Student: The target is a Fis family transcriptional regulator from Alteromonadales: MRKTDKKLDNNIRKILNEVCETALSQVEGFIWLTHQVSYDNFPETLYIMCAFEFNNDLDEAKRLKKDKLISDLICKKLAHINIKIKADKQVGFDTQQNCDSQNNGNWLQRLKLKR

The starting antibody Fv, numbered sequentially along each chain: VH: DVQLQESGPSLVKPSQTLSLTCSVTGDDLSENAFSWIRKFPGNRLEYMGYVMLFQYVLYNPSLKSRISITRDTSKNQYYLDLNSVTTEDTATYYCANPSRGYWGQGTLVTVSA VL: DIVLTQSPATLSVTPGNSVSLSCRASQSIGKRLHWYQQKSHESPRLLIKFASRLVSGIPSRFSGSGSGTDFTLSINSVETEDFGMYFCQQVSQAPRTFGGGTKLEIK

How does it sit?

Tutor: Mostly on heavy-chain CDR-H2, whose Phe54 lies against target Thr34, Leu108 and Leu111, and whose Tyr56 hydrogen-bonds to target His35. Light-chain Phe50 and Arg53 meet the target's own Phe54. All structures and outcomes here are computed, with no experiment behind them.

Student: The first round changes light-chain arginine 32, which grazes target Glu28 and Gly29, to tyrosine. Should I expect binding to change?

Tutor: Yes, for the worse, by prediction. No reliable pose emerges to explain why. The starting design remains our template, the best so far.

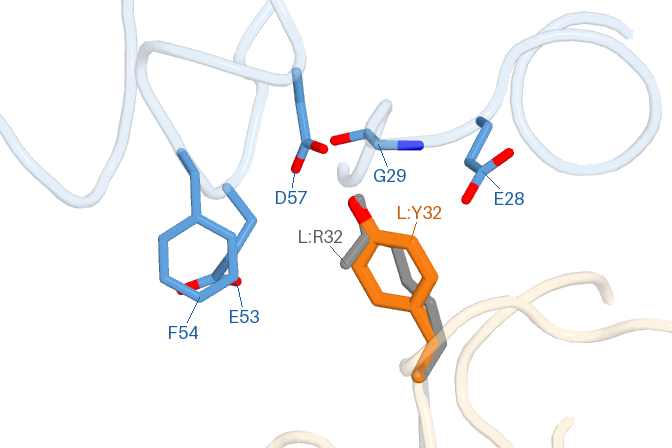
Light-chain arginine 32 to tyrosine near target Glu28 and Asp57, overlaid on the earlier pose, with the old side chain gray, the new orange and target residues blue. These views use one predicted model apiece and draw its polar contacts as dashes; the text follows the consensus of the predictions, so the two can differ.

Student: Heavy-chain Tyr56 contacts target Leu16 and Leu33 through His35; heavy-chain Leu58 contacts target Asn17 and Glu21. Weaker or stronger: tyrosine 56 to lysine with leucine 58 to isoleucine?

Tutor: Far weaker in prediction, without a dependable pose. Losing the ring's broad packing is plausibly costly, but neither mutation is isolated.

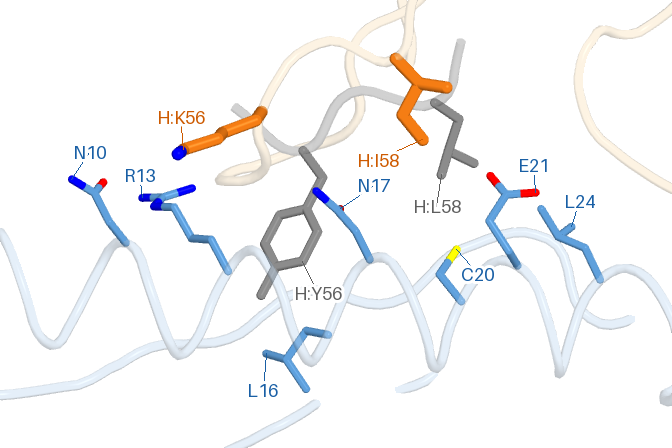
Heavy-chain tyrosine 56 to lysine and leucine 58 to isoleucine, near target Leu16, Asn17 and Glu21.

Student: Light-chain Ser92 brushes target Leu24. Does serine 92 to lysine strengthen binding?

Tutor: No, predicted binding stays about the same. Lysine reaches target Ser25, apparently to little benefit, so serine stays.

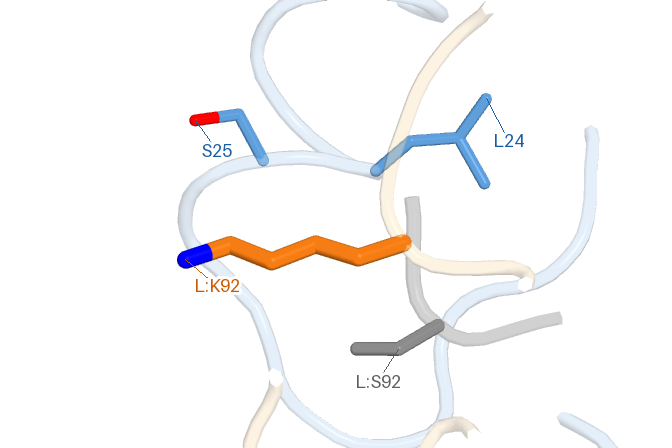
Light-chain serine 92 to lysine, near target Leu24 and Ser25.

Student: Heavy-chain Tyr50 and Gln55 skim target Trp32 and Arg13, respectively. Would tyrosine 50 to phenylalanine with glutamine 55 to tyrosine bind weaker or stronger?

Tutor: Probably neither; the predictions are roughly equal. Position 50 has no lasting contact and 55 still skims, suggesting both are peripheral. Neither mutation is kept.

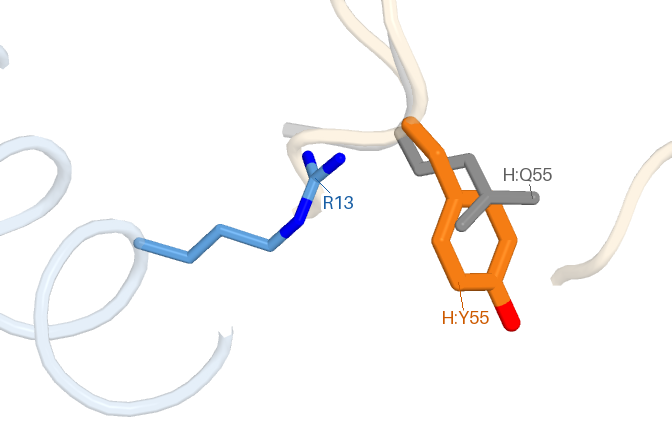
Heavy-chain glutamine 55 to tyrosine, near target Arg13.

Student: Heavy-chain Val57 makes a backbone hydrogen bond to target Asn17. Should I expect valine 57 to threonine, with heavy-chain glutamine 55 to aspartate beside target Arg13, to change binding?

Tutor: Yes, predicted binding improves, and both enter the template. The backbone bond persists; heavy-chain Phe54 gains target Gln36, while heavy-chain Met52 loses target Cys20. Aspartate may suit the nearby positive arginine, but their contact remains faint and the cause uncertain.

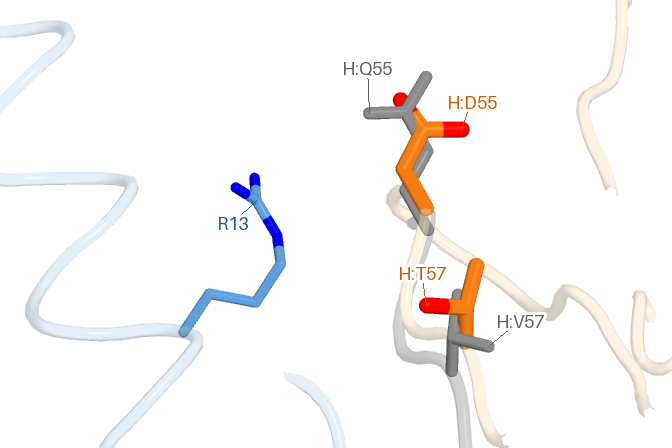
Heavy-chain valine 57 to threonine and glutamine 55 to aspartate, with target Arg13.

Student: Weaker or stronger on this template: light-chain serine 92, grazing target Leu24 and Ser25, to lysine?

Tutor: Neither, as modelled. Lysine meets target Glu28 without forming a salt bridge, and is not kept.

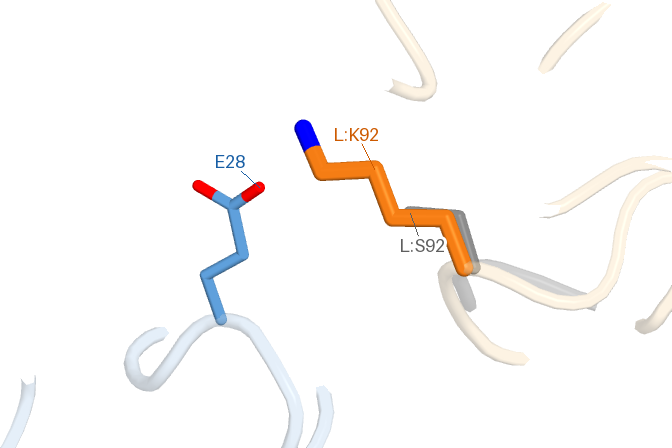
Light-chain serine 92 to lysine near target Glu28, with the old binder overlaid on the new pose.

Student: Heavy-chain Met52 rests on target Trp32. Light-chain Gly30 has no stable contact, while light-chain Arg53 touches target Phe54 and pairs with target Asp57. Does combining methionine 52 to phenylalanine, glycine 30 to serine and arginine 53 to threonine strengthen binding?

Tutor: Yes, predicted binding strengthens, and all three carry forward. The phenylalanine keeps target Trp32, the serine hydrogen-bonds to target Glu28, and the threonine loses contact. Aromatic packing or the new bond may outweigh the losses, which include heavy-chain Arg100's salt bridge to target Asp100.

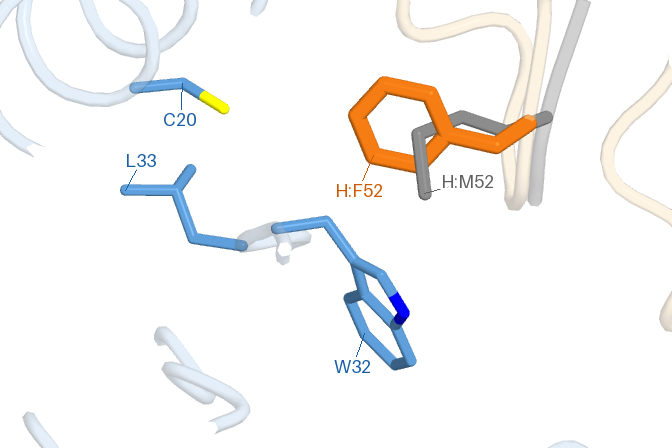
Heavy-chain methionine 52 to phenylalanine, near target Cys20 and Trp32.

Student: Next come heavy-chain phenylalanine 54 to serine, leucine 58 to valine and serine 99 to histidine. The phenylalanine contacts target Thr34, Gln36, Leu108 and Leu111; the leucine, target Cys20, Glu21 and Leu24; the old serine, nothing consistently. Would this bind weaker or stronger?

Tutor: Far weaker, the prediction says. Heavy-chain Ser54 hydrogen-bonds to target Thr34 but leaves both leucines, valine loses target Cys20, and histidine meets target Gln96. The new contacts probably cannot replace the hydrophobic packing.

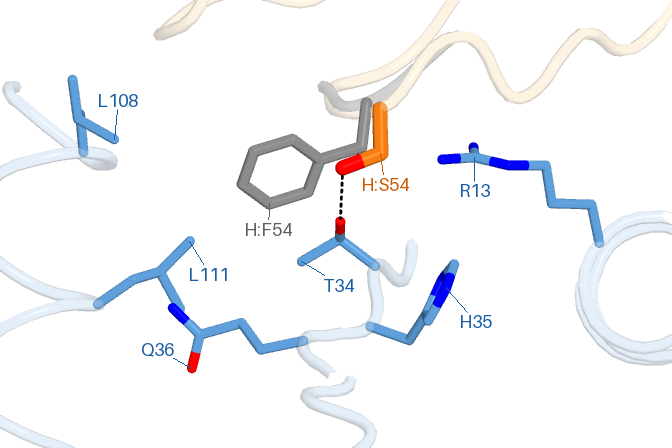
Heavy-chain phenylalanine 54 to serine, near target Thr34, Leu108 and Leu111.

Student: Heavy-chain Tyr56 now also touches target Arg13 and Asn17. Should I expect binding to change with tyrosine 56 to leucine, plus noncontacting heavy-chain proline 98 to leucine, and light-chain glutamine 93, brushing target Leu24 and Ser25, to lysine?

Tutor: Yes, it is predicted to be far worse, with no trustworthy pose. Leucine lacks tyrosine's ring and hydroxyl, though the other mutations may contribute.

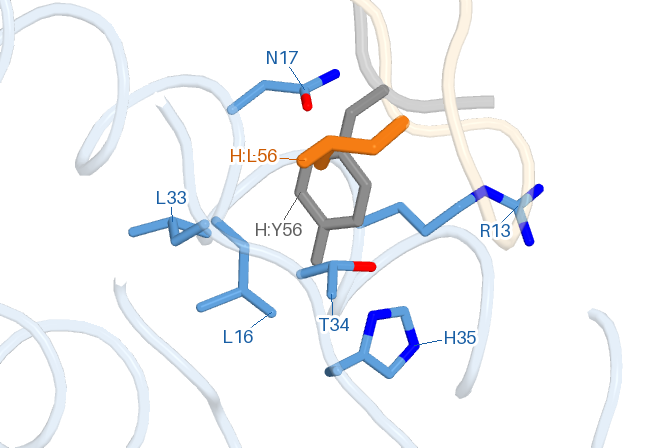
Heavy-chain tyrosine 56 to leucine, near target Leu16 and His35.

Student: Weaker or stronger: that same heavy-chain tyrosine 56 to glutamine, alone?

Tutor: Far weaker, as computed. Glutamine hydrogen-bonds to target Asn17 and His35, but the ring's packing disappears and heavy-chain Phe54 loses target Thr34 and Leu111. Hydrogen bonding alone seems insufficient here.

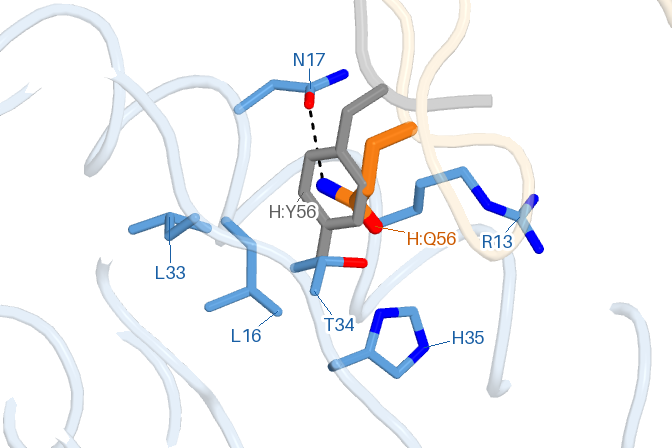
Heavy-chain tyrosine 56 to glutamine, near target Asn17 and His35.

Student: Does heavy-chain tyrosine 56 to threonine strengthen binding when heavy-chain glutamate 31, touching target Asn106, also goes to alanine?

Tutor: No, predicted binding gets far weaker. Alanine keeps that contact, while threonine offers only a hydrogen bond to target Thr34. It is probably too small to span the target's helix and strand as tyrosine does.

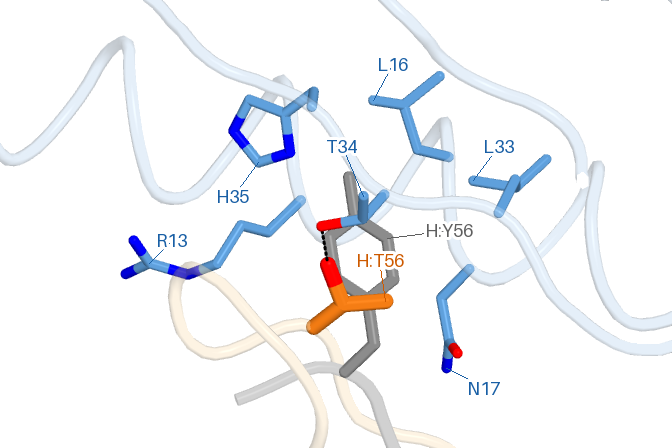
Heavy-chain tyrosine 56 to threonine, near target Leu16 and Thr34.

Student: Take heavy-chain phenylalanine 54, on its leucine patch, to serine again. Add heavy-chain arginine 100 to glutamine and light-chain alanine 94 to methionine, positions grazing target Gly105 and Leu24, respectively. Would that bind weaker or stronger?

Tutor: Far weaker is the expectation. Serine hydrogen-bonds to target Thr34 and His35's backbone, and the other two still only graze. Lost aromatic packing is the likeliest cause.

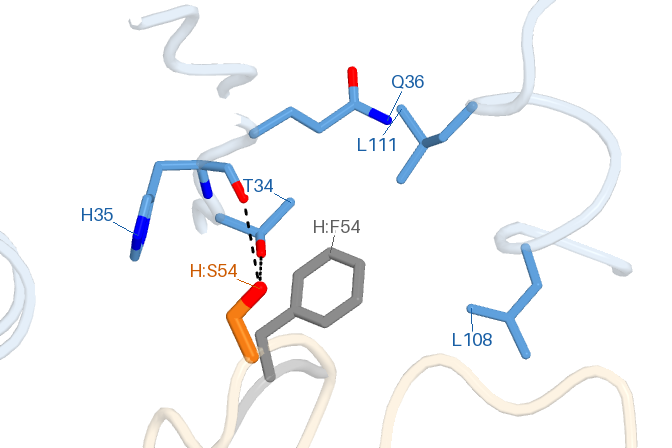
Heavy-chain phenylalanine 54 to serine, near target Thr34, His35 and Leu108.

Student: Light-chain Arg32 now forms salt bridges with target Glu28 and Asp57; heavy-chain Tyr50 skims target Leu24 and Ile31. Should I expect arginine 32 to asparagine, tyrosine 50 to aspartate and heavy-chain phenylalanine 54 to isoleucine to leave binding intact?

Tutor: No, predicted binding falls sharply, and the pose is unresolved. Lost charge pairing and altered packing could both matter.

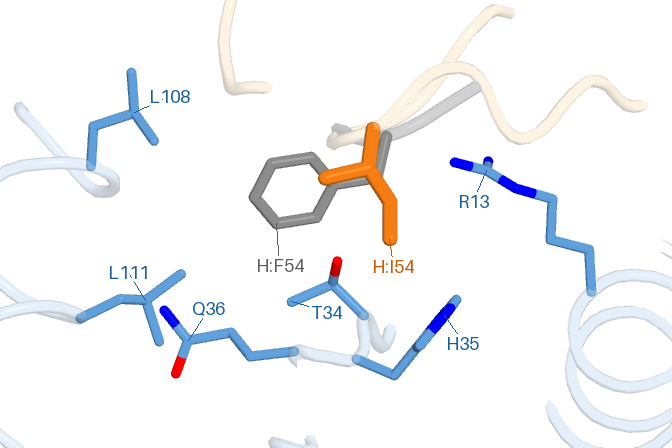
Heavy-chain phenylalanine 54 to isoleucine, near target Leu108 and Leu111.

Student: Weaker or stronger: that salt-bridging light-chain arginine 32 to glutamate, with light-chain glutamine 93, beside target Leu24 and Ser25, to asparagine?

Tutor: Far weaker by prediction, with no convincing pose. The target's two acidic residues would plausibly repel glutamate.

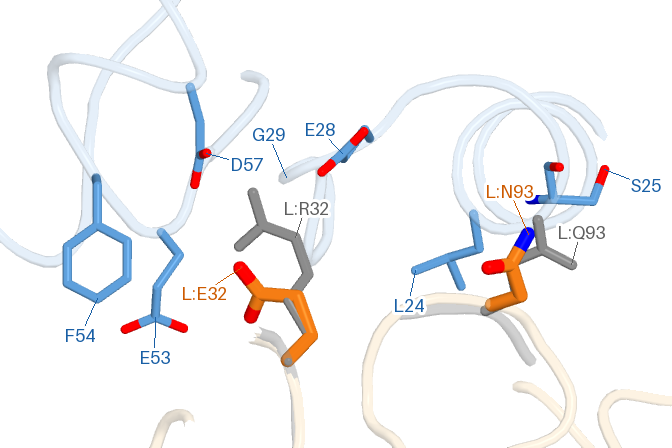
Light-chain arginine 32 to glutamate and glutamine 93 to asparagine, overlaid on the earlier pose near target Leu24, Glu28 and Asp57.

Student: Light-chain Lys31 has no regular partner. Does lysine 31 to phenylalanine strengthen binding?

Tutor: Yes, modelled binding strengthens, and the mutation joins the template. The ring settles against target Phe54, probably extending the aromatic patch with light-chain Phe50. Heavy-chain Arg100 also regains target Asp100.

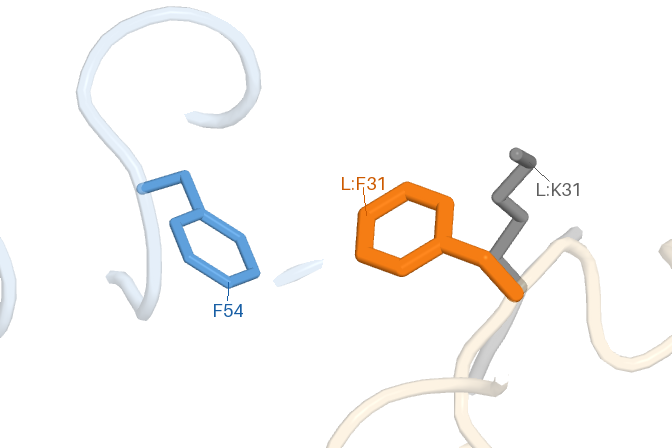
Light-chain lysine 31 to phenylalanine, near target Phe54.

Student: Would changing that light-chain phenylalanine 31 to aspartate make binding weaker or stronger?

Tutor: Weaker, by prediction. Aspartate loses target Phe54, and light-chain Arg32 loses its bridge to target Glu28. A small charged group seems poorly suited to this aromatic surface.

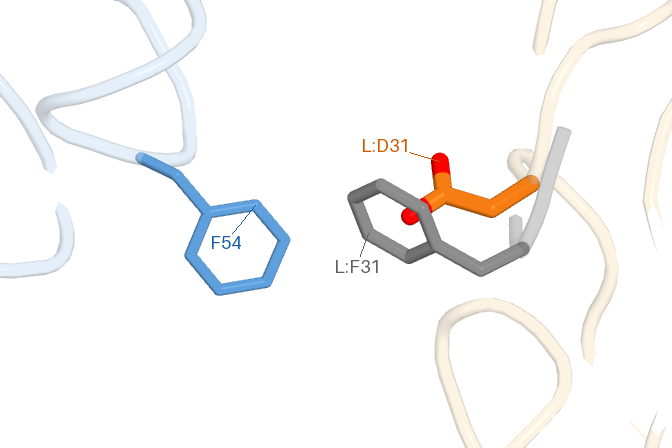
Light-chain phenylalanine 31 to aspartate, near target Phe54.

Student: Light-chain Ser92 now lacks any lasting contact. Should I expect serine 92 to lysine to change binding in this round?

Tutor: Expect it to stay about the same. Lysine merely brushes target Leu24 and Glu28, so the template stands.

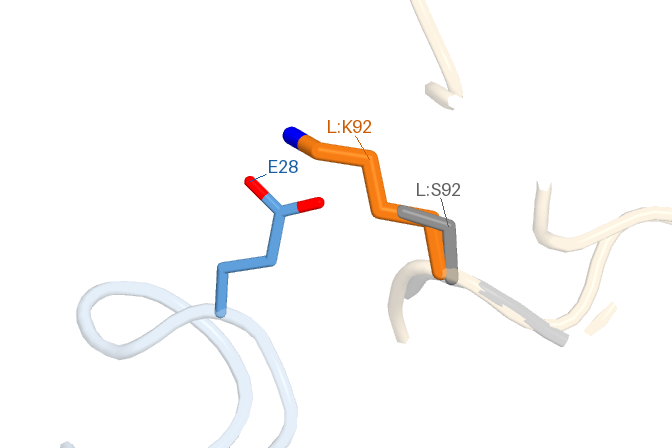
Light-chain serine 92 to lysine, near target Glu28.

Student: Heavy-chain Thr57 has its backbone bond to target Asn17, and light-chain Arg32 both salt bridges. Weaker or stronger: threonine 57 to isoleucine with arginine 32 to aspartate?

Tutor: Far weaker in prediction, with no settled pose. Charge reversal is the likelier cause, though it is not isolated.

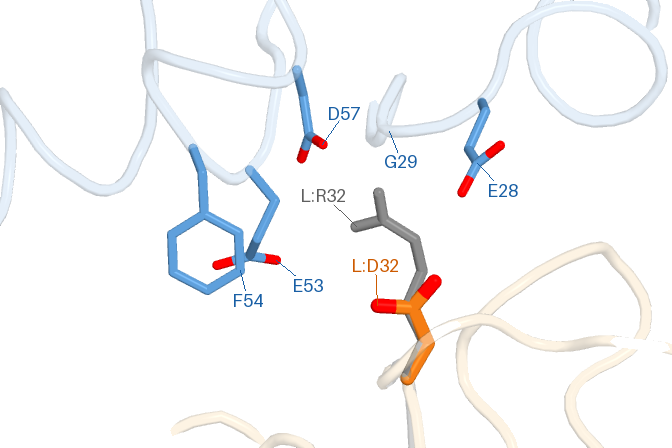
Light-chain arginine 32 to aspartate, overlaid on the earlier pose near target Glu28 and Asp57.

Student: Which design comes out best?

Tutor: The one carrying heavy-chain Phe52, Asp55 and Thr57 with light-chain Ser30, Phe31 and Thr53. Its interface is confidently modelled, and its predicted binding is far better than the starting design's.

Its sequence: VH: DVQLQESGPSLVKPSQTLSLTCSVTGDDLSENAFSWIRKFPGNRLEYMGYVFLFDYTLYNPSLKSRISITRDTSKNQYYLDLNSVTTEDTATYYCANPSRGYWGQGTLVTVSA VL: DIVLTQSPATLSVTPGNSVSLSCRASQSISFRLHWYQQKSHESPRLLIKFASTLVSGIPSRFSGSGSGTDFTLSINSVETEDFGMYFCQQVSQAPRTFGGGTKLEIK

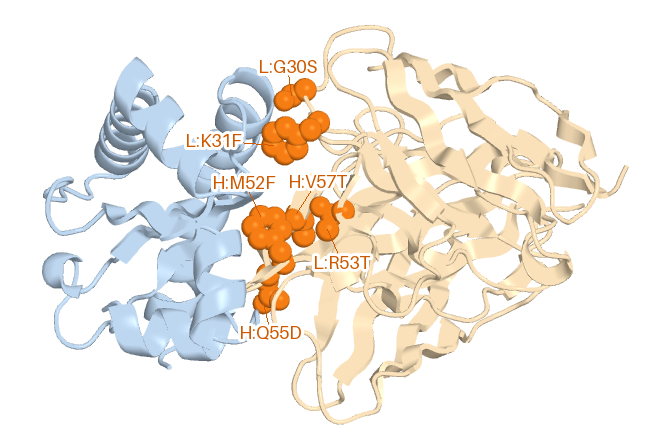
The final complex, with the target pale blue, the binder pale orange and side chains changed from the start as orange spheres.

Student: What does this target want from a binder?

Tutor: The predictions favor an aromatic heavy-chain core: Tyr56 spanning target Leu16 and His35, Phe54 against target Leu108 and Leu111, and Phe52 on target Trp32. Backbone hydrogen bonds from heavy-chain positions 54 and 57 reach target Arg13 and Asn17. They also favor positive light-chain Arg32 between target Glu28 and Asp57, and light-chain rings at 31 and 50 against target Phe54.

Lysine at light-chain 92 brings no predicted gain. The predictions argue against nonaromatic replacements at heavy-chain 54 or 56, even those adding hydrogen bonds, against aspartate at light-chain 31, and against giving up light-chain Arg32, although heavy-chain 54 changes only alongside other mutations.